The target was a heat-shock protein from Candidatus Aerophobetes, possibly a single domain of it.

Target sequence: MAKKKDKVMVFPTVCAYHDEKDENLIIEVELPGVKKKDLKLEMTDEGFCASGERADSIYQACYSFLHEITLDEAKAKFDSGLLTITVPFQKPAKPKEIIIE

Starting nanobody (VHH): QVQLQESGGGLVQAGGSLRLSCAASGYTRNIRIRAWYRQAPGKEREFVAAINIFGTTYYADSVKGRFTISRDNAKNTVYLQMNSLKPEDTAVYYCAAYDFLLPSGSPYWGQGTQVTVSS

Predicted structure:
């Protein structure tokens, strides 16, 4: 009986950028052939991991946030093999003049 | 700069058990995935198991139900509990650590530990 080949771990292409107004971090993860039902996205205020299992492969990508973000307002959309994650930055502190003594 | 050190390999009879350890040191803050791979002589390195920072685990089909990956964050160490070992599990086992801030794709690798399963 022929030996079944094990799944391979695959690290998909990840692109991250800021939106036009510099209000959100946009992350795009390419997960070709992964079905939405097989997709898992786990996130904290420090980063996320996205994974998707196919018959021959396990896709896994993790990302560490470099800036303070608003976790409760994060959104994700999956369409045609592309996972798009939108994570708002926390509101920046207002500038303050520091008195030099 | 992450350094990985495997331990726990050895010779064991078929049906036996071994527990592998992989201690990580250096700048580990950006490591998001810890994994085990194995390589038999003359074959390509193949995936065995992985665990991410959320505790989610993945296994190659050939080891599922027999091997368990786990993690002790206080010791910066991952484990591979290998039960019901078979001669086809004979290989050098490597741990890997993946940093997703990048650049592209190369994990940190340990030096490997030999596992030999006799009939």
């Amino acid at each position: 009986m022929a030996k079944k080949k094990d799944k391979v771990m695959v690290f998909p292409t990840v692109c991250a950028y800021h939106d036009e107004k510099d209000e959100n971090l946009i992350i795009e993860v390419e997960l070709p052939g992964v079905k939405k039902k097989d997709l898992k996205l786990e996130m904290t205020d420090e980063g996320f991991c996205a994974s998707g299992e196919r018959a021959d492969s396990i896709y896994q990508a993790c990302y560490s946030f470099l800036h303070e973000i608003t976790l409760d307002e994060a959104k994700a959309k999956f369409d045609s093999g592309l996972l798009t994650i939108t994570v708002p930055f926390q509101k920046p502190a207002k500038p303050k003049e520091i008195i030099i003594e | 700069q992450v350094q990985l050190q495997e331990s726990g390999g050895g010779l064991v009879q078929a049906g036996g058990s071994l527990r592998l350890s992989c201690a990580a040191s250096g700048y580990t803050r950006n490591i998001r995935i810890r994994a085990w791979y194995r390589q038999a002589p003359g074959k390509e390195r193949e995936f065995v198991a992985a665990i991410n920072i959320f505790g989610t685990t993945y296994y190659a089909d050939s080891v599922k139900g027999r091997f368990t990956i786990s993690r002790d964050n206080a010791k910066n160490t991952v484990y591979l509990q290998m039960n019901s070992l078979k001669p086809e599990d004979t290989a050098v086992y490597y741990c890997a650590a993946y940093d997703f801030l990048l650049p592209s794709g190369s994990p940190y690798w340990g030096q490997g530990t030999q596992v030999t399963v006799s009939s």

All structures here were modeled rather than measured, so every effect on binding is a prediction.

The first variant, p.Leu102Gly (numbered sequentially along the chain), removed a CDR3 side chain that had no lasting contact with the target. Predicted binding was improved, and the variant became the template, the best design so far and the basis for further substitutions. Gly102 made no stable contact either, so contacts did not explain the gain; glycine may have allowed the loop a more favorable shape.

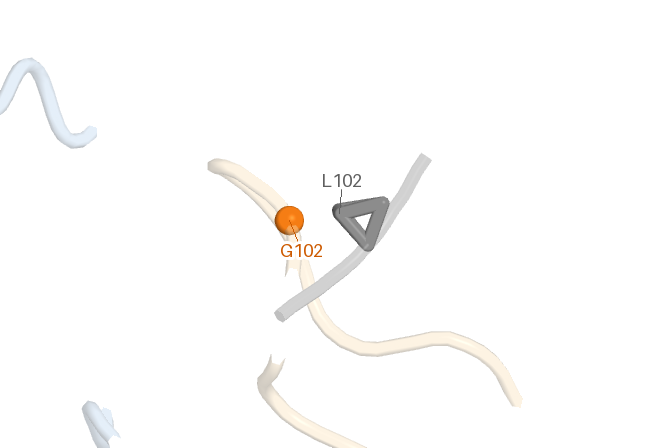
The site of p.Leu102Gly, with the old side chain gray and the new residue orange; target residues, blue in close-ups, are too distant to appear here. These views use one predicted model apiece and draw its polar contacts as dashes; the text goes by what most predictions agree on, which may be fewer bonds.

In p.Asn52Val/p.Phe100Leu, the CDR2 asparagine had grazed target Glu42, Cys49 and Gln60, while the CDR3 phenylalanine had rested against target Phe11, Ala61 and Cys62. The variant was far less likely to bind, by the model, and was set aside. It could not be placed reliably on the target. Loss of the polar amide, the aromatic ring or both could have been responsible.

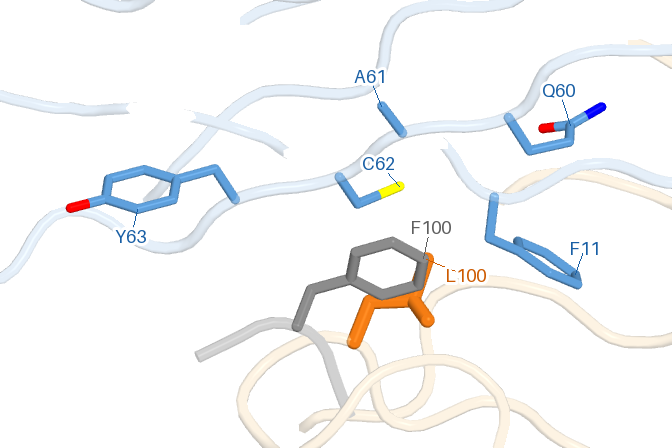
The p.Phe100Leu substitution beside target Phe11 and Gln60 through Tyr63.

The pair p.Pro103Ala/p.Gly105Arg altered CDR3 where proline had lain against target Val14 and glycine had only brushed target Phe11. This variant scored far above the template and replaced it. Ala103 reached target Tyr63 as well as Val14, and Arg105 leaned on Phe11. Nearby, binder Leu101 met target Leu66 and Gly102 formed a main-chain hydrogen bond with the backbone of target Ser64, although Phe100 left target Ala61. The loop appeared to have settled along the target strand, an effect that could not be assigned to either substitution alone.

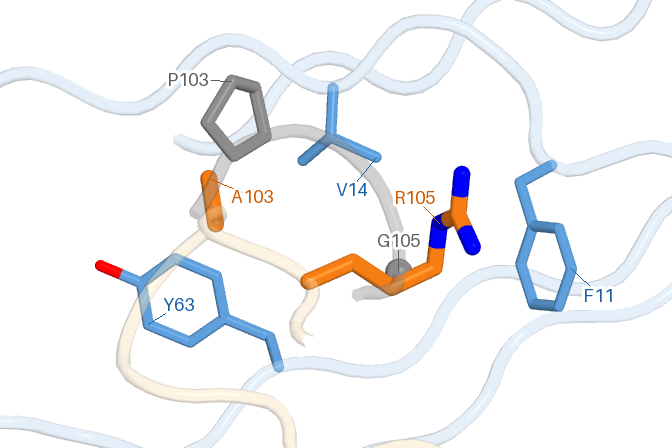
The p.Pro103Ala/p.Gly105Arg pair with target Phe11, Val14 and Tyr63.

Next, p.Leu101Tyr replaced the CDR3 leucine that touched target Leu66. Predicted binding was essentially unchanged, and leucine was retained. Tyrosine met the same partner, suggesting that either an aliphatic chain or an aromatic ring could supply this nonpolar contact.

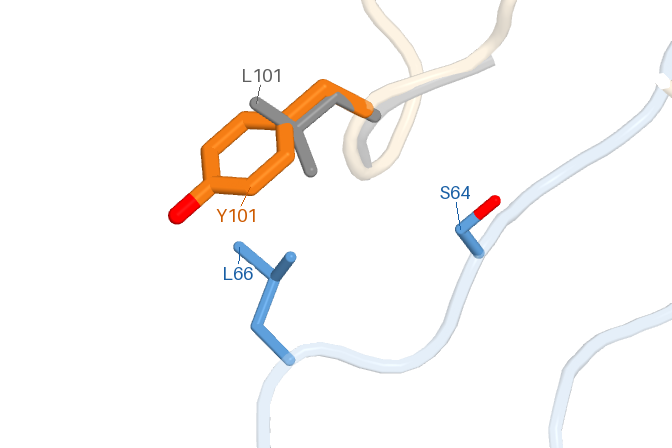
The p.Leu101Tyr substitution near target Ser64 and Leu66.

In CDR2, p.Tyr58Ser shortened a residue that had hydrogen-bonded to target Ser51 and lain across Ser51, Ile58 and Gln60. The variant was predicted to bind much more weakly and was dropped. Serine found a hydrogen bond to target Gln60, but binder Tyr98 parted from target Met9, and Ala103 from target Val14. A small hydroxyl-bearing residue apparently could not replace the reach and broad surface of tyrosine.

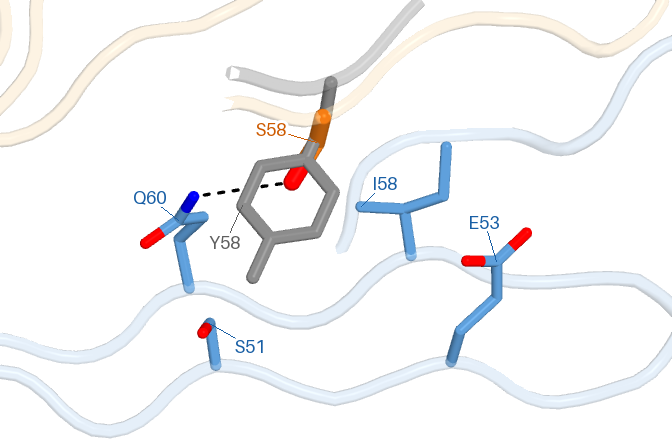
The p.Tyr58Ser substitution among target Ser51, Glu53, Ile58 and Gln60.

The substitution p.Phe100Tyr added a hydroxyl to the CDR3 residue that contacted target Phe11 and Cys62 and made a backbone hydrogen bond to target Ser64. It was predicted to be strongly deleterious, and the template stood. Tyr100 lay against Ser64 instead. The Gly102 backbone bond disappeared, as did the Leu101 contact and a hydrogen bond from binder Arg32 to the backbone of target Glu46. The nonpolar site probably could not accommodate the hydroxyl, displacing the ring and its loop.

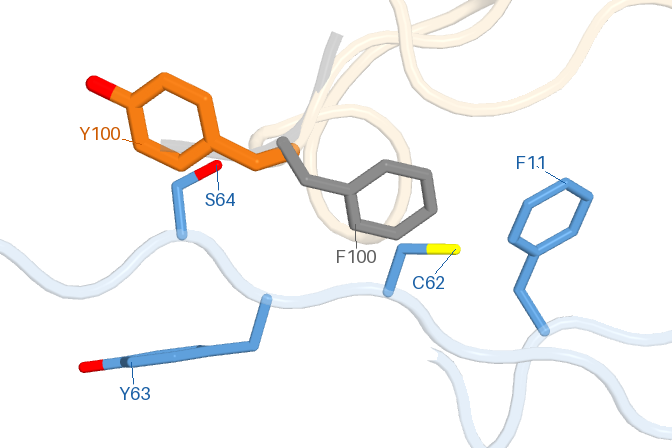
The p.Phe100Tyr substitution with target Phe11, Cys62, Tyr63 and Ser64.

Two loops changed in p.Arg32Phe/p.Ala50His. Arg32 of CDR1 had touched target Cys62 and hydrogen-bonded to Ser64 and the Glu46 backbone, while Ala50 of CDR2 had skimmed target Met9 and Gln60. The variant scored far below the template and was discarded. No dependable complex emerged; lost hydrogen bonds and crowding by histidine were both plausible causes.

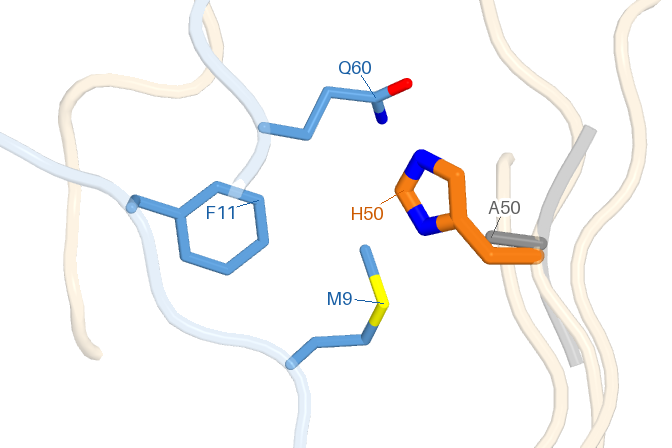
The p.Ala50His substitution facing target Met9, Phe11 and Gln60.

With p.Phe54Gln, an amide replaced the CDR2 ring that had covered target Glu42, Met43, Thr44, Phe48 and Cys49. Predicted binding was greatly reduced, so phenylalanine stayed. The binder's position became uncertain, suggesting that this patch of strands needed a flat hydrophobic anchor that flexible, polar glutamine could not provide.

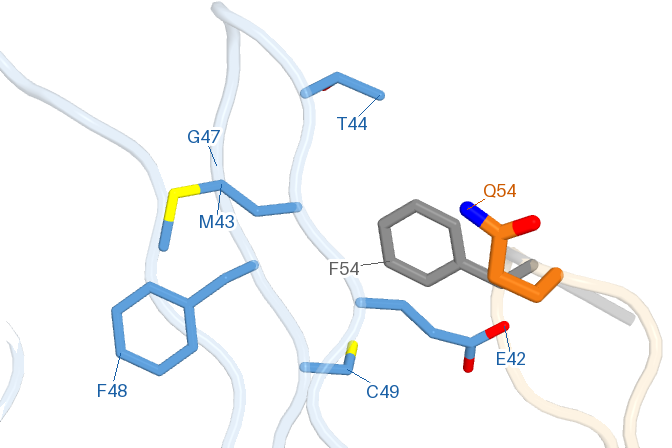
The p.Phe54Gln variant laid onto the template's pose, near target Glu42, Met43, Thr44, Phe48 and Cys49.

The variant p.Arg105Ser trimmed the CDR3 side chain that leaned on target Phe11. It was predicted to bind more weakly and was not kept. Serine had no persistent partner. Arginine thus seemed to contribute in its own right, perhaps because its long chain and flat cationic tip suited an aromatic neighbor.

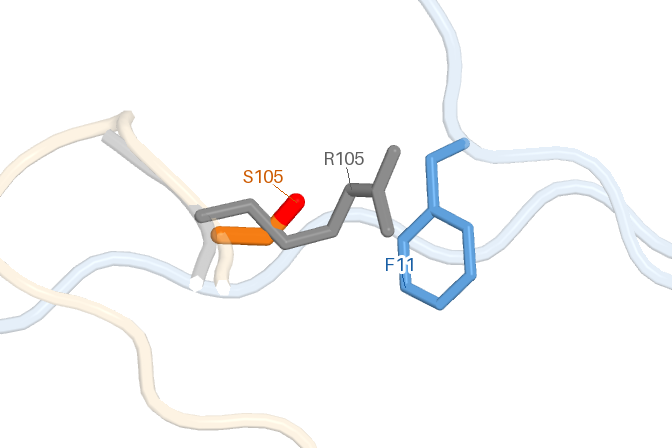
The p.Arg105Ser substitution beside target Phe11.

In p.Thr56Asp/p.Gly102Leu, the CDR2 threonine had hydrogen-bonded to target Lys40 and Glu42, and the glycine had paired with the backbone of target Ser64. By the model, the variant was much less likely to bind, and it went no further. Its bound arrangement was unresolved. Aspartate might have been repelled by Glu42, and leucine might have disturbed the backbone pairing, but the effects could not be separated.

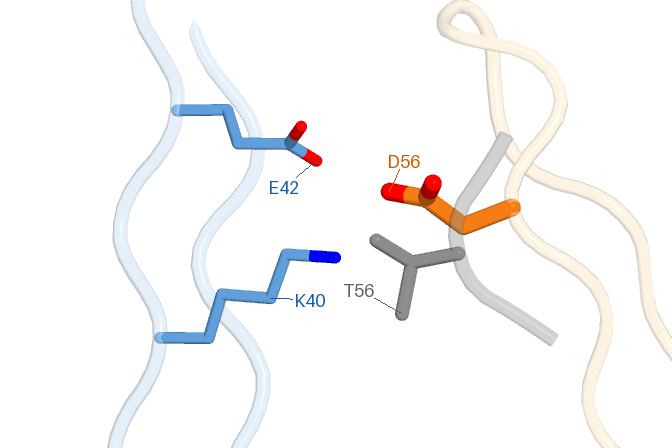
The p.Thr56Asp substitution next to target Lys40 and Glu42.

The CDR3 pair p.Leu101Phe/p.Ala103Gln enlarged the leucine touching target Leu66 and the alanine touching target Val14 and Tyr63. It scored far below the template, which was retained. Neither new residue held a contact, and the hydrogen bonds from Arg32 to target Glu46 and from Gly102 to target Ser64 were lost. Extra bulk at one or both positions may have lifted the loop away.

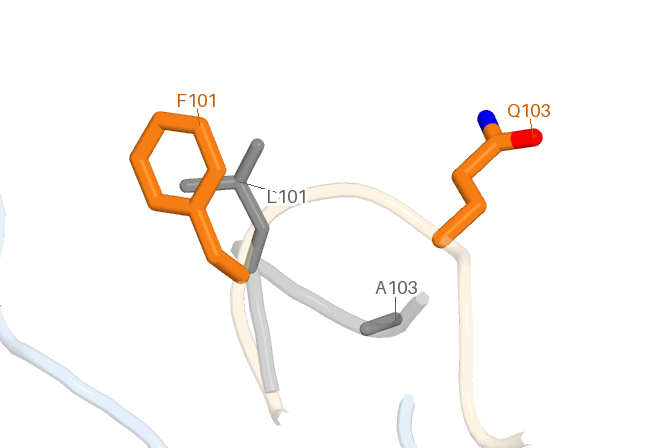
The p.Leu101Phe/p.Ala103Gln pair, with the old binder laid onto the new pose and no target residue near enough to draw.

The variant p.Asn30Ser/p.Gly102Leu changed two neighbors of target Ser64: a CDR1 asparagine that scarcely reached it and the glycine bonded to its backbone. Predicted binding was sharply reduced, and neither substitution was adopted. The new residues made no stable contacts. Binder Phe100 also lost its bond to Ser64, Arg32 its bond to target Glu46, and Leu101 its contact with target Leu66. The disruption around CDR3 pointed toward leucine as the cause, without proving it.

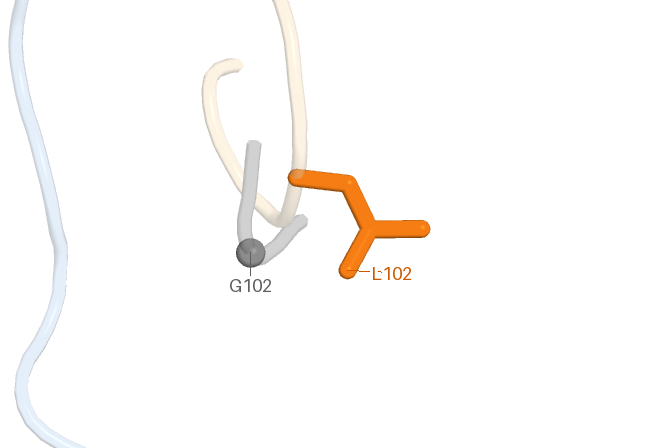
The p.Gly102Leu substitution, with the old binder superposed on the new pose and no target residue within drawing range.

A single substitution, p.Gly102Val, then put a branched side chain on the residue paired with target Ser64. It was predicted to be highly deleterious, and glycine remained. Valine formed no lasting contact, and binder Arg32, Asp61 and Ala103 separated from target Glu46, Lys7 and Tyr63, respectively. The close approach of the two backbones probably depended on glycine's small size or conformational freedom.

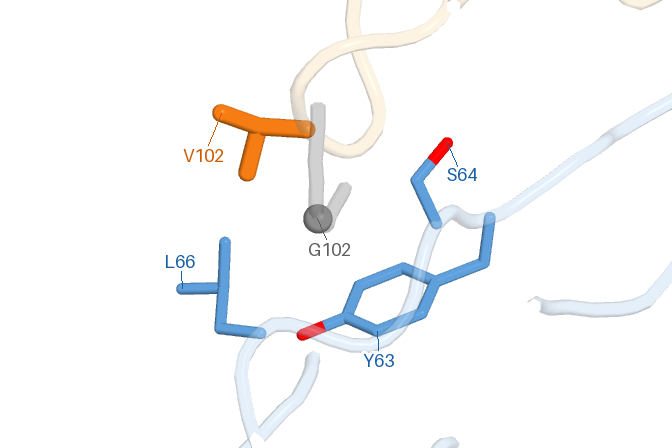
The p.Gly102Val substitution near target Tyr63, Ser64 and Leu66.

In p.Ile33Ser/p.Gly102Leu, a CDR1 isoleucine resting on target Gln60 and Cys62 was replaced together with the glycine bonded to target Ser64. The variant was predicted to bind far more weakly and was set aside. No trustworthy placement was found. Serine offered less nonpolar surface, but the accompanying loss of glycine left its share of the effect unknown.

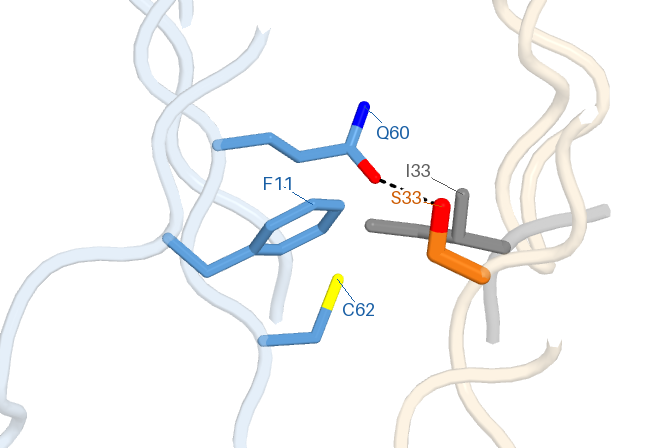
The p.Ile33Ser substitution with target Phe11, Gln60 and Cys62.

Made alone, p.Phe100Leu took the ring from the residue that lay against target Phe11 and Cys62 and formed a backbone hydrogen bond with Ser64. The variant scored far below the template and was not carried forward. It yielded no well-defined complex. Taken with the tyrosine variant, this suggested a site selective for shape as well as hydrophobicity, with leucine lacking the flat face and tyrosine carrying an unwelcome polar tip.

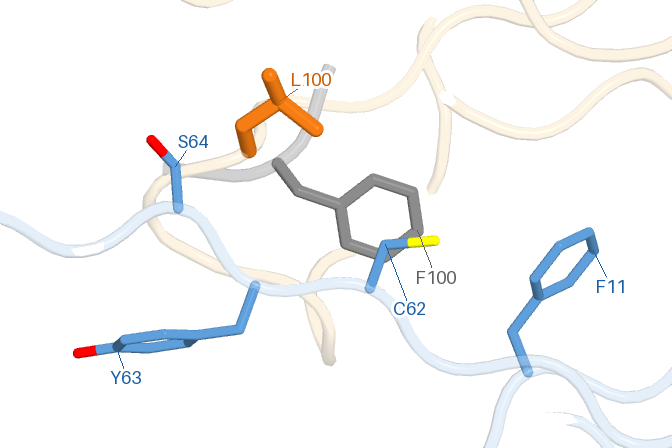
The p.Phe100Leu substitution among target Phe11, Cys62, Tyr63 and Ser64.

With p.Gly102Ile, isoleucine took the place of the glycine paired with the target's Ser64 backbone. Predicted binding was greatly reduced, leaving the template in place. The binder could not be positioned with confidence. As with valine, branching next to the main chain probably obstructed the pairing.

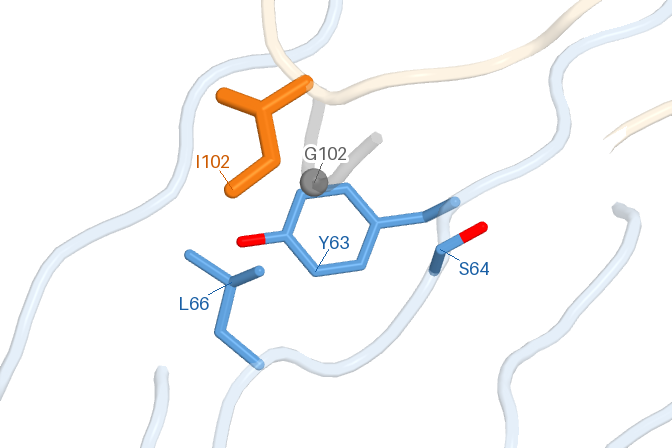
The p.Gly102Ile substitution beside target Tyr63, Ser64 and Leu66.

The substitution p.Arg32Lys exchanged one cation for another in CDR1, where arginine had contacted target Cys62 and hydrogen-bonded to Ser64 and the Glu46 backbone. The variant was predicted to bind more tightly and became the template. Lysine kept the Cys62 contact and the Ser64 bond and also nestled against Ser64, while giving up the bond to Glu46. Its slimmer tip may have fitted better beside the strand.

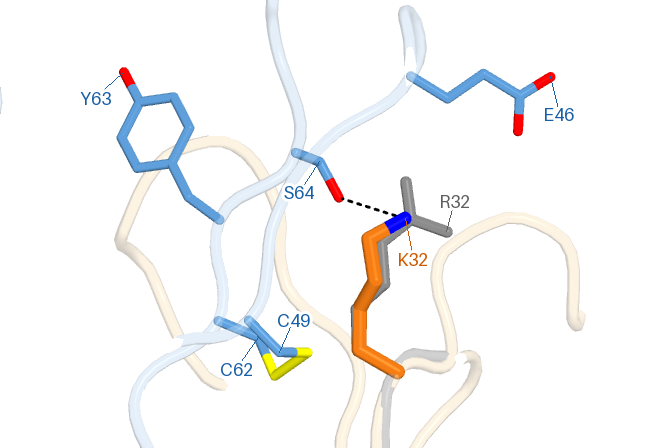
The p.Arg32Lys substitution with target Glu46, Cys49, Cys62, Tyr63 and Ser64.

In CDR3, p.Tyr98Phe removed the hydroxyl from a ring touching target Met9 and Phe11. It was predicted to be about neutral, and tyrosine was kept. Phe98 contacted only Phe11, and binder Ile33 no longer reached that target residue. The hydroxyl and the lost contacts apparently mattered little.

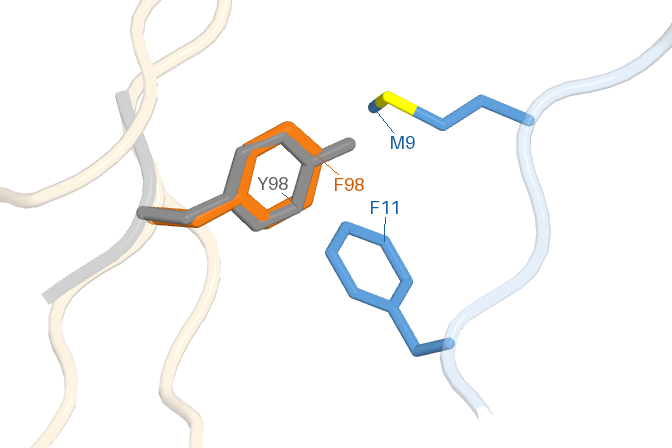
The p.Tyr98Phe substitution next to target Met9 and Phe11.

The best design overall carried p.Arg32Lys/p.Leu102Gly/p.Pro103Ala/p.Gly105Arg and was, by the model, far more likely to bind than the starting nanobody.

Final sequence: QVQLQESGGGLVQAGGSLRLSCAASGYTRNIKIRAWYRQAPGKEREFVAAINIFGTTYYADSVKGRFTISRDNAKNTVYLQMNSLKPEDTAVYYCAAYDFLGASRSPYWGQGTQVTVSS

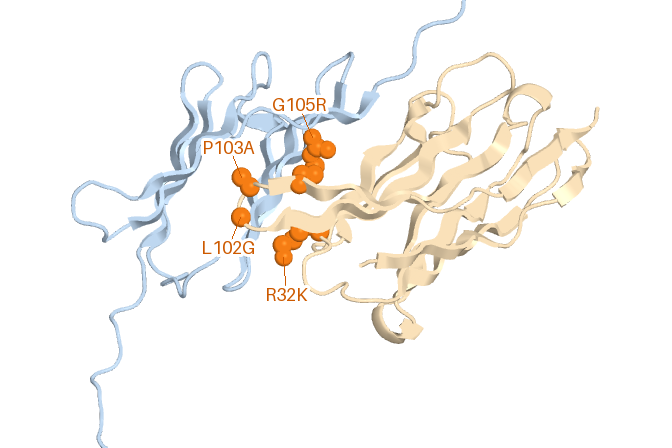
The whole final complex, with the target pale blue, the binder pale orange and the side chains that differ from the start as orange spheres.

The predictions favored a binder that covered the target's strands with aromatic rings: Phe54 on the patch around target Met43 and Phe48, Tyr58 across target Ser51, Ile58 and Gln60, and Phe100 against target Phe11 and Cys62. They also favored a CDR3 able to pair with the target's Ser64 backbone, with glycine at 102, alanine at 103 against target Val14 and Tyr63, and arginine at 105 reaching Phe11. Lysine was preferred to arginine at binder position 32. Binder Ile33 supplied nonpolar contact and Thr56 hydrogen bonds, though neither was varied alone, while position 98 accepted tyrosine or phenylalanine and position 101 leucine or tyrosine.

By the same predictions, the changes to avoid were exchanging the rings at binder positions 54 and 58 for smaller polar groups, removing or hydroxylating the ring at 100, shortening Arg105 to serine, and placing a branched side chain at 102.